Biochemist: The site on putative transposase number 2 for insertion sequence NGRIS-4i mixes acidic and basic side chains with exposed proline and tyrosine rings. How does an antibody Fv satisfy both charges while covering the nonpolar surface?

The target sequence is: MSAKYDSKRTKTDVLIEEGTFNPTPEKVRDPKFRGSEFFDPHDAVQVKYEMLRRVSIDKVSVTEASDEYGVSRPTYYQAKANSTWPGLPD

The starting Fv is: VH: QVQLQQSGAELMKPGASVKISCKATGYTFTNNYLEWVKQRPGHGLEWIGEIWPSFGYTHYNEKFKGKATFTADKSSNTAYMQLSSLTSEDSAVYYCARDVYYDGSETDYWGQGTSVTVSS VL: DIKMTQSPSSMYASLGERVTITCKASQDIRKYLNWFQQKPGKSPKTLIYRATNLVDGVPSRFSGSGSGQDYSLTISSLEYEDMGIYYCLQFYKLPFTFGSGTKLEIK

Predicted starting complex, target first:
Amino acid sequence: MSAKYDSKRTKTDVLIEEGTFNPTPEKVRDPKFRGSEFFDPHDAVQVKYEMLRRVSIDKVSVTEASDEYGVSRPTYYQAKANSTWPGLPD
Amino acid sequence: QVQLQQSGAELMKPGASVKISCKATGYTFTNNYLEWVKQRPGHGLEWIGEIWPSFGYTHYNEKFKGKATFTADKSSNTAYMQLSSLTSEDSAVYYCARDVYYDGSETDYWGQGTSVTVSS
Amino acid sequence: DIKMTQSPSSMYASLGERVTITCKASQDIRKYLNWFQQKPGKSPKTLIYRATNLVDGVPSRFSGSGSGQDYSLTISSLEYEDMGIYYCLQFYKLPFTFGSGTKLEIK
């Protein structure tokens, strides 16, 4: 692709540019992220949101949720501390 | 190569406080908790708690709240556990350990242990 | 708190014997359990992570099994170097808790 403005820019390109790219999408084990047009395992924000939902709504342990979404427990707690997760309890 | 080097043995009097250090080499404090574990003869291993040294976030086993306090110095890659108001129940070997079990890709790392003996 | 009931507390076994150590959790821990070996005077060392996965460099005679509340560590053919104390640890929920340990001695 040239240096010109290009409307064929992929979602992956956008995620990388915005710093929200998940470089290990294969570690996301939640089935909703397989073949879904909604759930993209490359989207780190979406992956973290769904992980937080697993704990707050589905009452899964932090250990299991972190594991299911391919992150560490520290990453879970850092994401939870972020108060910008709409639709989830504080 | 990851190593956890703990401070040396301590002989303490009841009522005193002691601070145990755990220096990490071979990695930068990032996405790993550092675990603290107590071992007394006849009591096996007890999880005291953990610290995420990069941010100072902690979790304590309720049994050790008020007894143990975790801190970390990111610039020296060193974590600390302070034990306050020592009694004979605090005589034990104390370990720090990296939380490597979660990613499954690396050997866990335990410090060599720090013996604390509390005598009257 | 999740209680881990480990048995036996100690055992004697002969070289070449099959040895099994068990841990029972007070609730379903979803295989979030590690097995550790501690040799005299040494720090603990992880043998098995997440119930069934052998840590790289650990001899293949060690294996882990189980699910739900019931977990086992097996040594298929005991060797002299296997003497020590074995612990399980659940890390499913805080606070993390260890089993009471199994001292394995060679006859």

Structural biologist: Every structure here, and every gain, loss or tie, is a computational estimate, not a measurement. Numbering runs sequentially along each chain. Initially, heavy-chain Glu35, Glu50 and Asp99 pair with target Arg73, while light-chain Arg30 and Arg50 pair with target Glu64 and Asp67, respectively. Each step is compared with the parent, the best design so far.

Biochemist: Is heavy-chain W52L expected to increase affinity for the target?

Structural biologist: Yes, an increase is expected. In CDR-H2, Trp52 lies against target Pro74 and Gln78; leucine keeps only Pro74. Heavy-chain Asn31 gains a hydrogen bond to Gln78 and heavy-chain Tyr57 settles against target Tyr77 and Gln78, although the Glu35 salt bridge goes. The smaller side chain may let its neighbours approach. This becomes the parent.

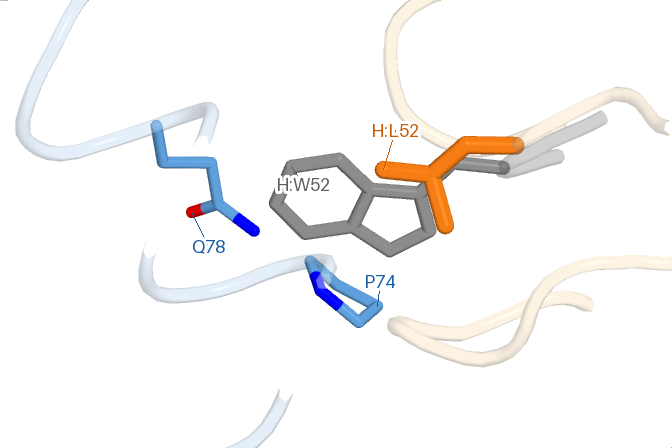
Heavy-chain W52L beside target Pro74 and Gln78, with the old side chain gray, the new one orange and target residues blue. In every panel, a dashed line is a polar contact in that particular model; only those that persist from model to model count as bonds in the text.

Biochemist: Is binding preserved, improved or reduced following heavy-chain D103E + light-chain F91M?

Structural biologist: Greatly reduced, in the prediction. Asp103 in CDR-H3 has no stable contact, while Phe91 in CDR-L3 rests on target Thr63 and hydrogen-bonds to it through the backbone. The variant cannot be placed reliably. Flexible methionine may replace the ring poorly, but neither edit is isolated.

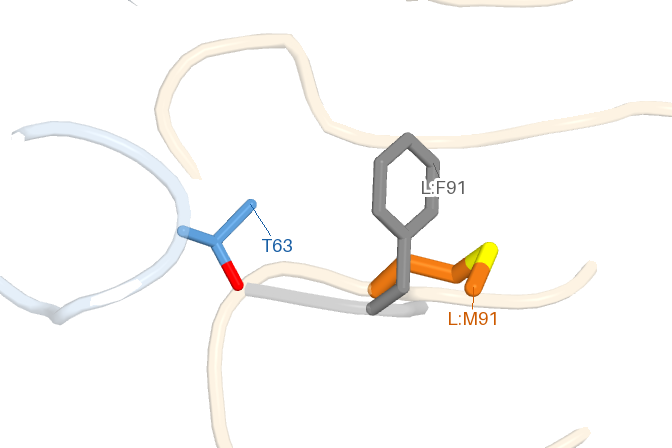
Light-chain F91M beside target Thr63.

Biochemist: Would you label heavy-chain E50F + light-chain R50T + light-chain F96Y a gain, a loss or neutral?

Structural biologist: A large predicted loss. The edits remove the charges that pair with target Arg73 and Asp67, and add a hydroxyl to the ring lying against Arg73. No dependable binding geometry emerges. The lost salt bridges are plausible causes.

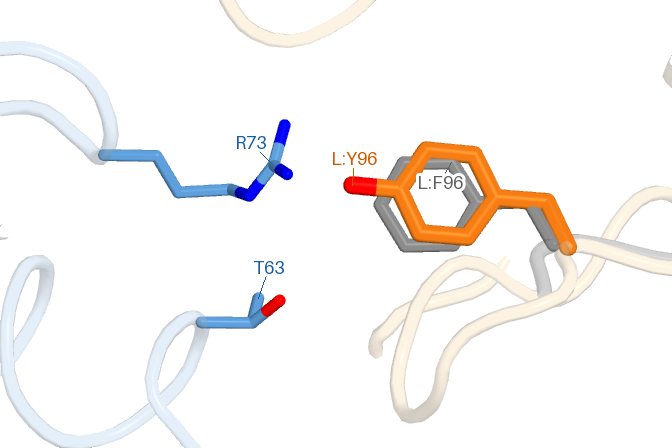
Light-chain F96Y, laid onto the parent's pose, with target Thr63 and Arg73.

Biochemist: Does heavy-chain S105Y disrupt association with the target?

Structural biologist: No, predicted association is essentially unaffected. Neither serine nor tyrosine at this CDR-H3 position holds a lasting contact, so the ring seems to add nothing. Heavy-chain Asn31 and Tyr57 let go of target Gln78 without evident cost. The parent stays.

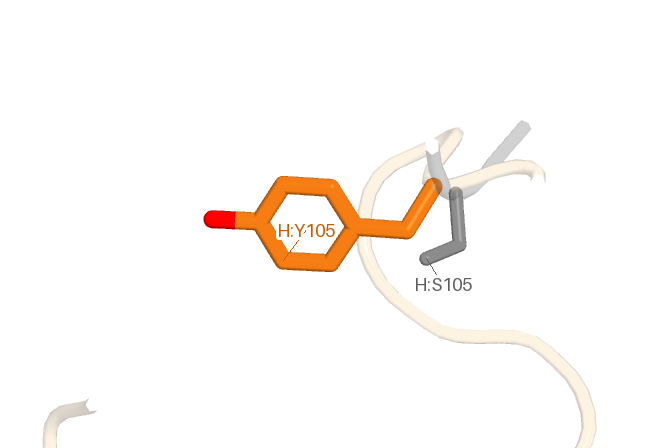
Heavy-chain S105Y, with no target residue near enough to draw.

Biochemist: How does light-chain Y32P + Y92L rate: helps, hurts or neutral?

Structural biologist: It is predicted to hurt badly. Tyr32 in CDR-L1 covers target Thr63, Glu64 and Asp67, hydrogen-bonding to Asp67. Tyr92 in CDR-L3 lies on target Ser61 and Glu64, with its backbone bonded to Ser61 and Thr63. With both replaced, the pose is uncertain. Proline lacks the hydroxyl and could also distort the loop.

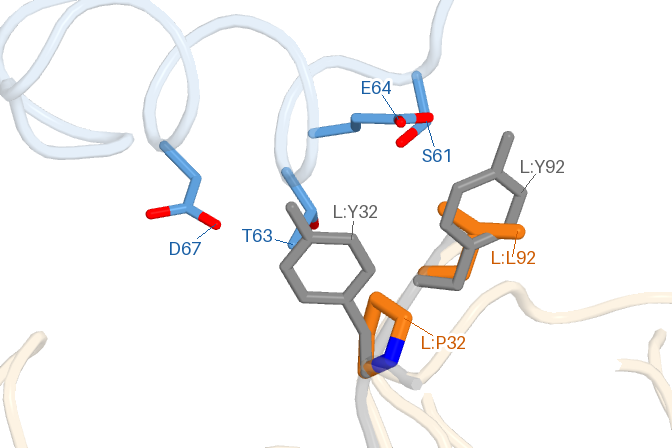
Light-chain Y32P + Y92L, laid onto the parent's pose, with target Ser61, Thr63, Glu64 and Asp67.

Biochemist: Should heavy-chain F55T + light-chain Y32N increase affinity?

Structural biologist: No, a large decrease is expected. Phe55 in CDR-H2 leans on target Gln78, and the variant has no trustworthy pose. Asparagine can hydrogen-bond but lacks the reach and broad face of Tyr32. That tyrosine is again a suspect, though again it changes in company.

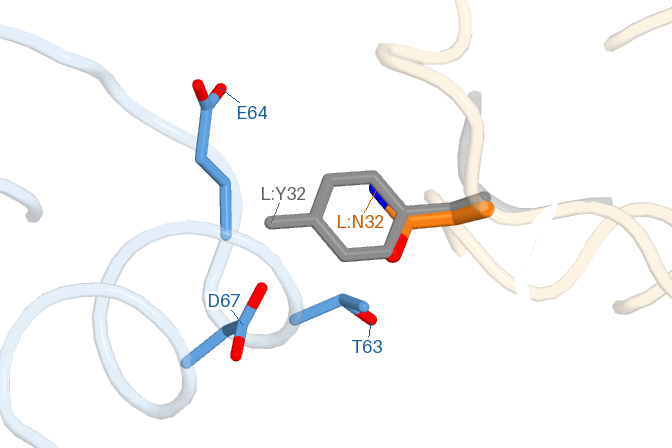
Light-chain Y32N, laid onto the parent's pose, with target Thr63, Glu64 and Asp67.

Biochemist: What happens to binding with heavy-chain E50Q + D103K?

Structural biologist: Predicted binding is sharply reduced. Glutamine keeps the shape of Glu50 but not the charge that pairs with target Arg73, and lysine reverses a charge with no regular target partner. The complex is left unresolved. A less acidic heavy chain probably suits Arg73 poorly.

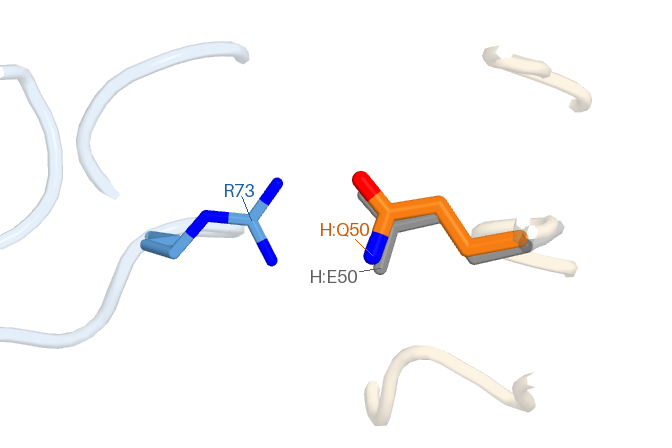
Heavy-chain E50Q, laid onto the parent's pose, with target Arg73.

Biochemist: Is light-chain Y92R a gain, a loss or neutral?

Structural biologist: A large loss, as modelled. The parent's contacts with target Ser61, Thr63 and Glu64 give way to an uncertain pose. Arginine could in principle keep the backbone bonds and pair with Glu64, but a long cation may be unwelcome near light-chain Arg30 and Lys93.

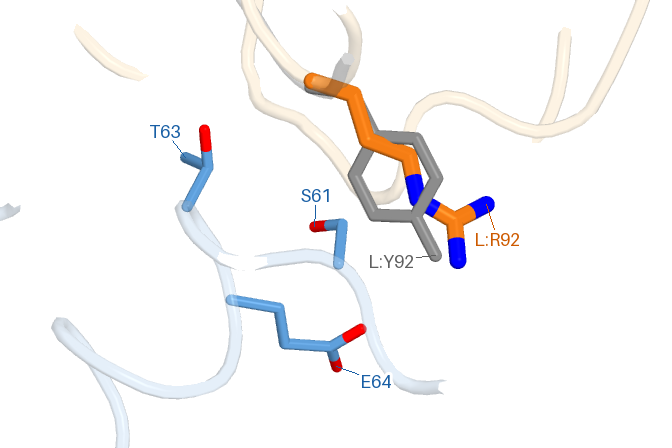
Light-chain Y92R, laid onto the parent's pose, with target Ser61, Thr63 and Glu64.

Biochemist: Does heavy-chain E50K disrupt association?

Structural biologist: Yes, severe disruption is predicted. A positive charge replaces the salt-bridge partner of target Arg73, and no convincing complex forms. This edit stands alone and agrees with the phenylalanine and glutamine variants, suggesting that this CDR-H2 position needs its negative charge.

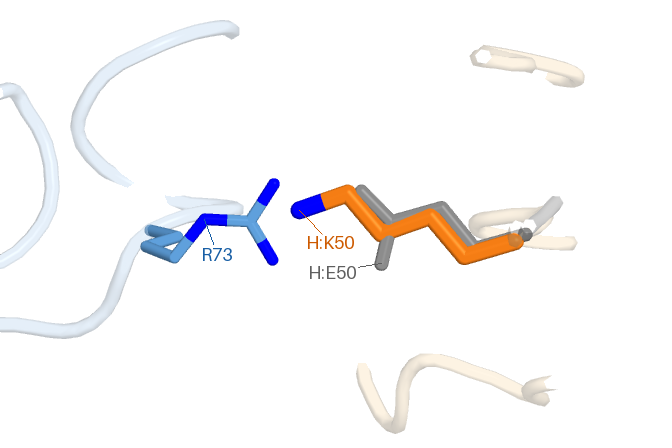
Heavy-chain E50K, laid onto the parent's pose, with target Arg73.

Biochemist: Does heavy-chain Y57S + light-chain L94N help, hurt or do neither?

Structural biologist: It is neutral in the prediction. Serine gives up the ring's contacts with target Tyr77 and Gln78, while light-chain position 94 only grazes target Arg73 and Tyr77 with either residue. The Tyr57 ring appears dispensable here, but the parent is unchanged.

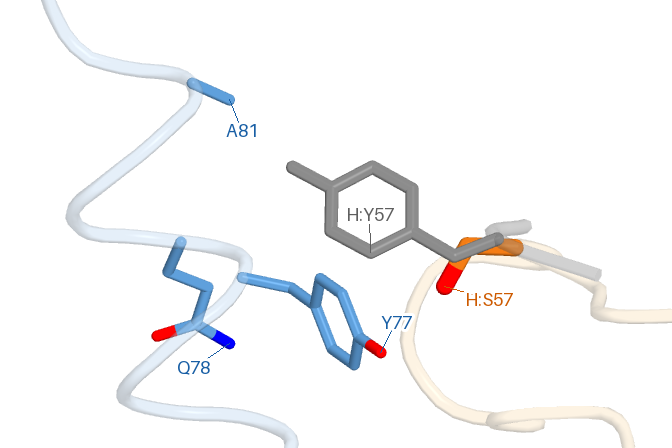
Heavy-chain Y57S with target Tyr77, Gln78 and Ala81.

Biochemist: Is heavy-chain L52W + Y57I + H59L expected to raise affinity?

Structural biologist: No, a steep fall is expected. These CDR-H2 positions cover target Pro74, Tyr77 and Gln78 in the parent; the variant finds no clear placement. Restoring tryptophan undoes the earlier gain, but the starting design accommodates it, so the other edits or the combination probably contribute.

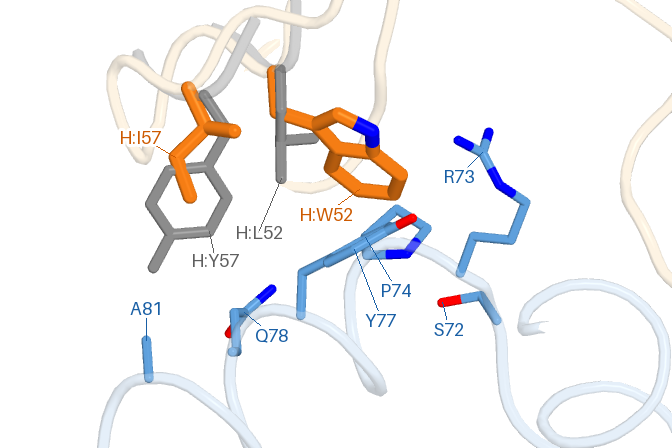
Heavy-chain L52W + Y57I, laid onto the parent's pose, with target Ser72, Arg73, Pro74, Tyr77, Gln78 and Ala81.

Biochemist: Is binding preserved, improved or reduced by heavy-chain D99E + light-chain F91Y?

Structural biologist: Improved, by prediction. Asp99 in CDR-H3 has no persistent contact in this parent, and the longer glutamate just brushes target Pro74. Tyr91 keeps the phenylalanine's packing and backbone bond to target Thr63, while heavy-chain Tyr101 gains contact with target Arg73. These modest changes do not show which edit matters. Both carry forward in the new parent.

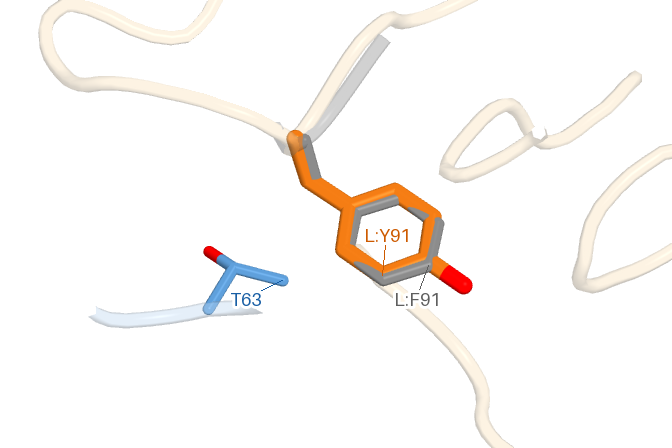
Light-chain F91Y beside target Thr63.

Biochemist: How would you label heavy-chain N31K + F55Q?

Structural biologist: A predicted loss. Asn31 in CDR-H1 hydrogen-bonds to target Gln78, whereas lysine merely skims target Pro74. Gln55 hardly reaches Gln78, where phenylalanine packs, and heavy-chain Tyr101 loses a hydrogen bond to target Arg73. Contacts given up without replacement may explain it.

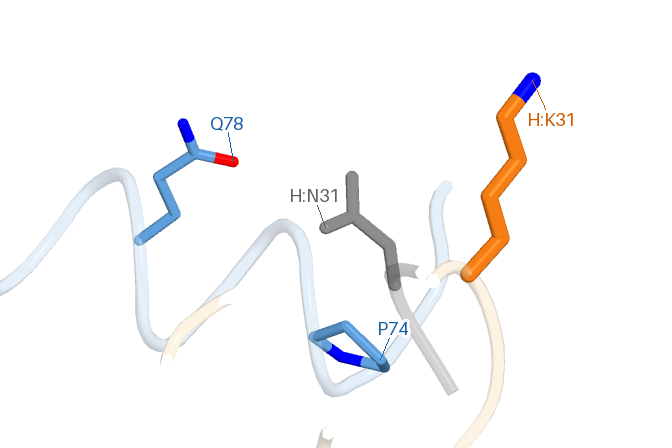
Heavy-chain N31K with target Pro74 and Gln78.

Biochemist: Does heavy-chain Y33M + heavy-chain F55N + light-chain K93R disrupt association?

Structural biologist: No, association is predicted to strengthen. Met33 in CDR-H1 covers target Arg73, Pro74 and Tyr77 as tyrosine does. Asn55 trades packing on target Gln78 for a hydrogen bond to the Tyr77 backbone. Arg93 in CDR-L3 stays against target Ser61 and adds a bond to the backbone of target Lys59.

Heavy-chain Ser54 and Tyr57 gain hydrogen bonds to Gln78 and Tyr77, respectively, and heavy-chain Tyr101 exchanges its Arg73 bond for packing on target Ser72. Tyr57 leaves Gln78, and heavy-chain His59 leaves Tyr77. The new polar contacts may outweigh the losses, though credit cannot be divided. All three edits enter the parent.

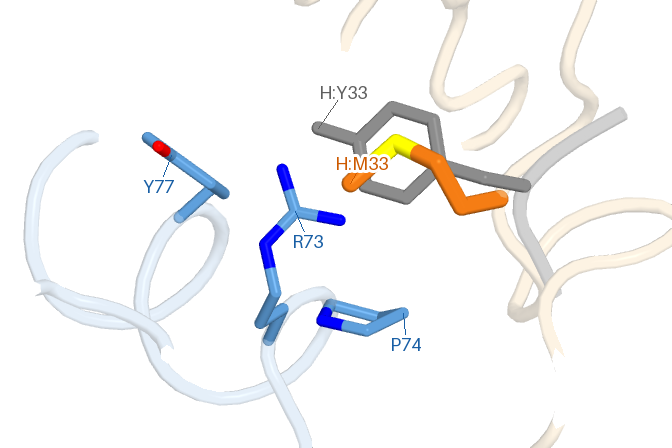
Heavy-chain Y33M with target Arg73, Pro74 and Tyr77.

Biochemist: How do you rate heavy-chain Y101H?

Structural biologist: Neutral, as computed. The smaller histidine loses touch with target Ser72, but neighbouring heavy-chain Tyr102 takes up that contact, perhaps compensating. The parent keeps Tyr101.

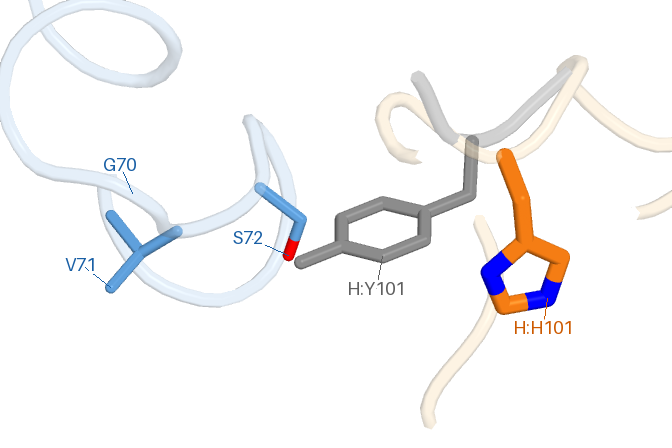
Heavy-chain Y101H with target Gly70, Val71 and Ser72.

Biochemist: Is higher affinity expected from heavy-chain N32Y + heavy-chain Y102G + light-chain Y92S?

Structural biologist: No, little change is expected. Heavy-chain position 32 stays marginal to target Pro74, and Gly102 abandons target Asp67. Ser92 keeps only the backbone bond to target Ser61. Heavy-chain Tyr101 shifts from target Ser72 to Arg73, while heavy-chain Asn31 loses its Gln78 bond and Glu99 the Arg73 salt bridge it makes in this parent. The contacts do not explain the tie, but light-chain position 92 apparently can do without a ring here. The parent stays.

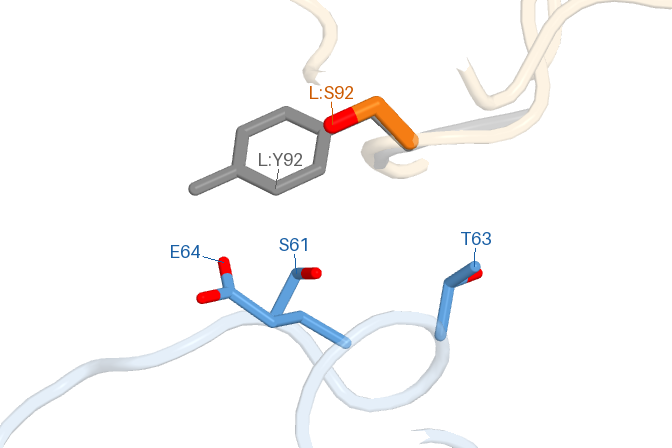
Light-chain Y92S with target Ser61, Thr63 and Glu64.

Biochemist: Does heavy-chain Y57F + light-chain R30F + light-chain Y92F preserve, improve or reduce binding?

Structural biologist: It reduces predicted binding. Phe57 still meets target Tyr77 but cannot hydrogen-bond to it, and Phe30 in CDR-L1 forfeits the salt bridge to target Glu64. Phe92 retains the tyrosine's contacts. In the heavy chain, His59 regains Tyr77, but Met33 loses target Arg73, Asn55 its backbone bond and Tyr101 target Ser72. The missing polar interactions are the likely cost.

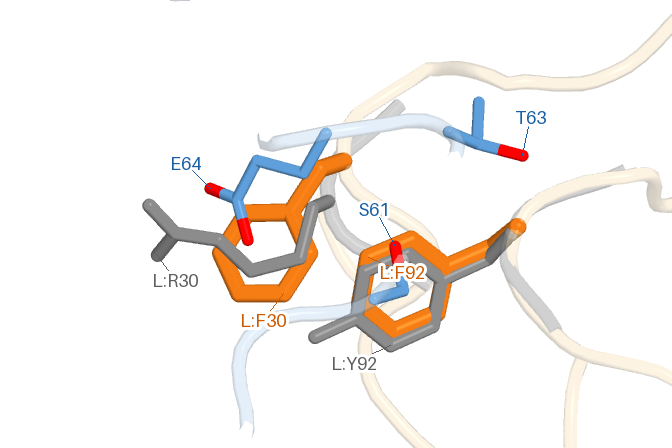
Light-chain R30F + Y92F with target Ser61, Thr63 and Glu64.

Biochemist: Which design comes out best overall?

Structural biologist: The one carrying heavy-chain Y33M + W52L + F55N + D99E and light-chain F91Y + K93R. It is predicted to bind far better than the start, with a confidently modelled interface.

Its sequence is: VH: QVQLQQSGAELMKPGASVKISCKATGYTFTNNMLEWVKQRPGHGLEWIGEILPSNGYTHYNEKFKGKATFTADKSSNTAYMQLSSLTSEDSAVYYCAREVYYDGSETDYWGQGTSVTVSS VL: DIKMTQSPSSMYASLGERVTITCKASQDIRKYLNWFQQKPGKSPKTLIYRATNLVDGVPSRFSGSGSGQDYSLTISSLEYEDMGIYYCLQYYRLPFTFGSGTKLEIK

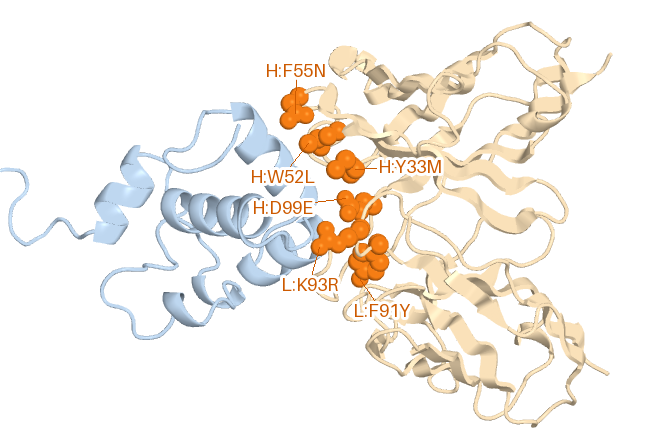
The whole final complex, with the target pale blue, the binder pale orange and side chains that differ from the start as orange spheres.

Biochemist: So what does this target want from a binder?

Structural biologist: The predictions favor matched charges. Target Arg73 takes acids at heavy-chain positions 35, 50 and 99, with the clearest evidence for Glu50, and light-chain Phe96 alongside. Target Glu64 and Asp67 take light-chain Arg30 and Arg50. Light-chain Tyr32 and an aromatic residue at 91 cover target Thr63, while the backbone at 91 and 92 supplies hydrogen bonds and Arg93 reaches the target backbone.

Around target Pro74, Tyr77 and Gln78, the models favor nonpolar heavy-chain Met33 and Leu52, bordered by hydrogen bonds from Asn31, Ser54, Asn55 and Tyr57. Heavy-chain positions 101 and 105 appear more forgiving. The predictions argue against a positive charge at heavy-chain 50 or light-chain 92 and, less directly, against neutralizing heavy-chain Glu50, removing those light-chain arginines or replacing light-chain Tyr32.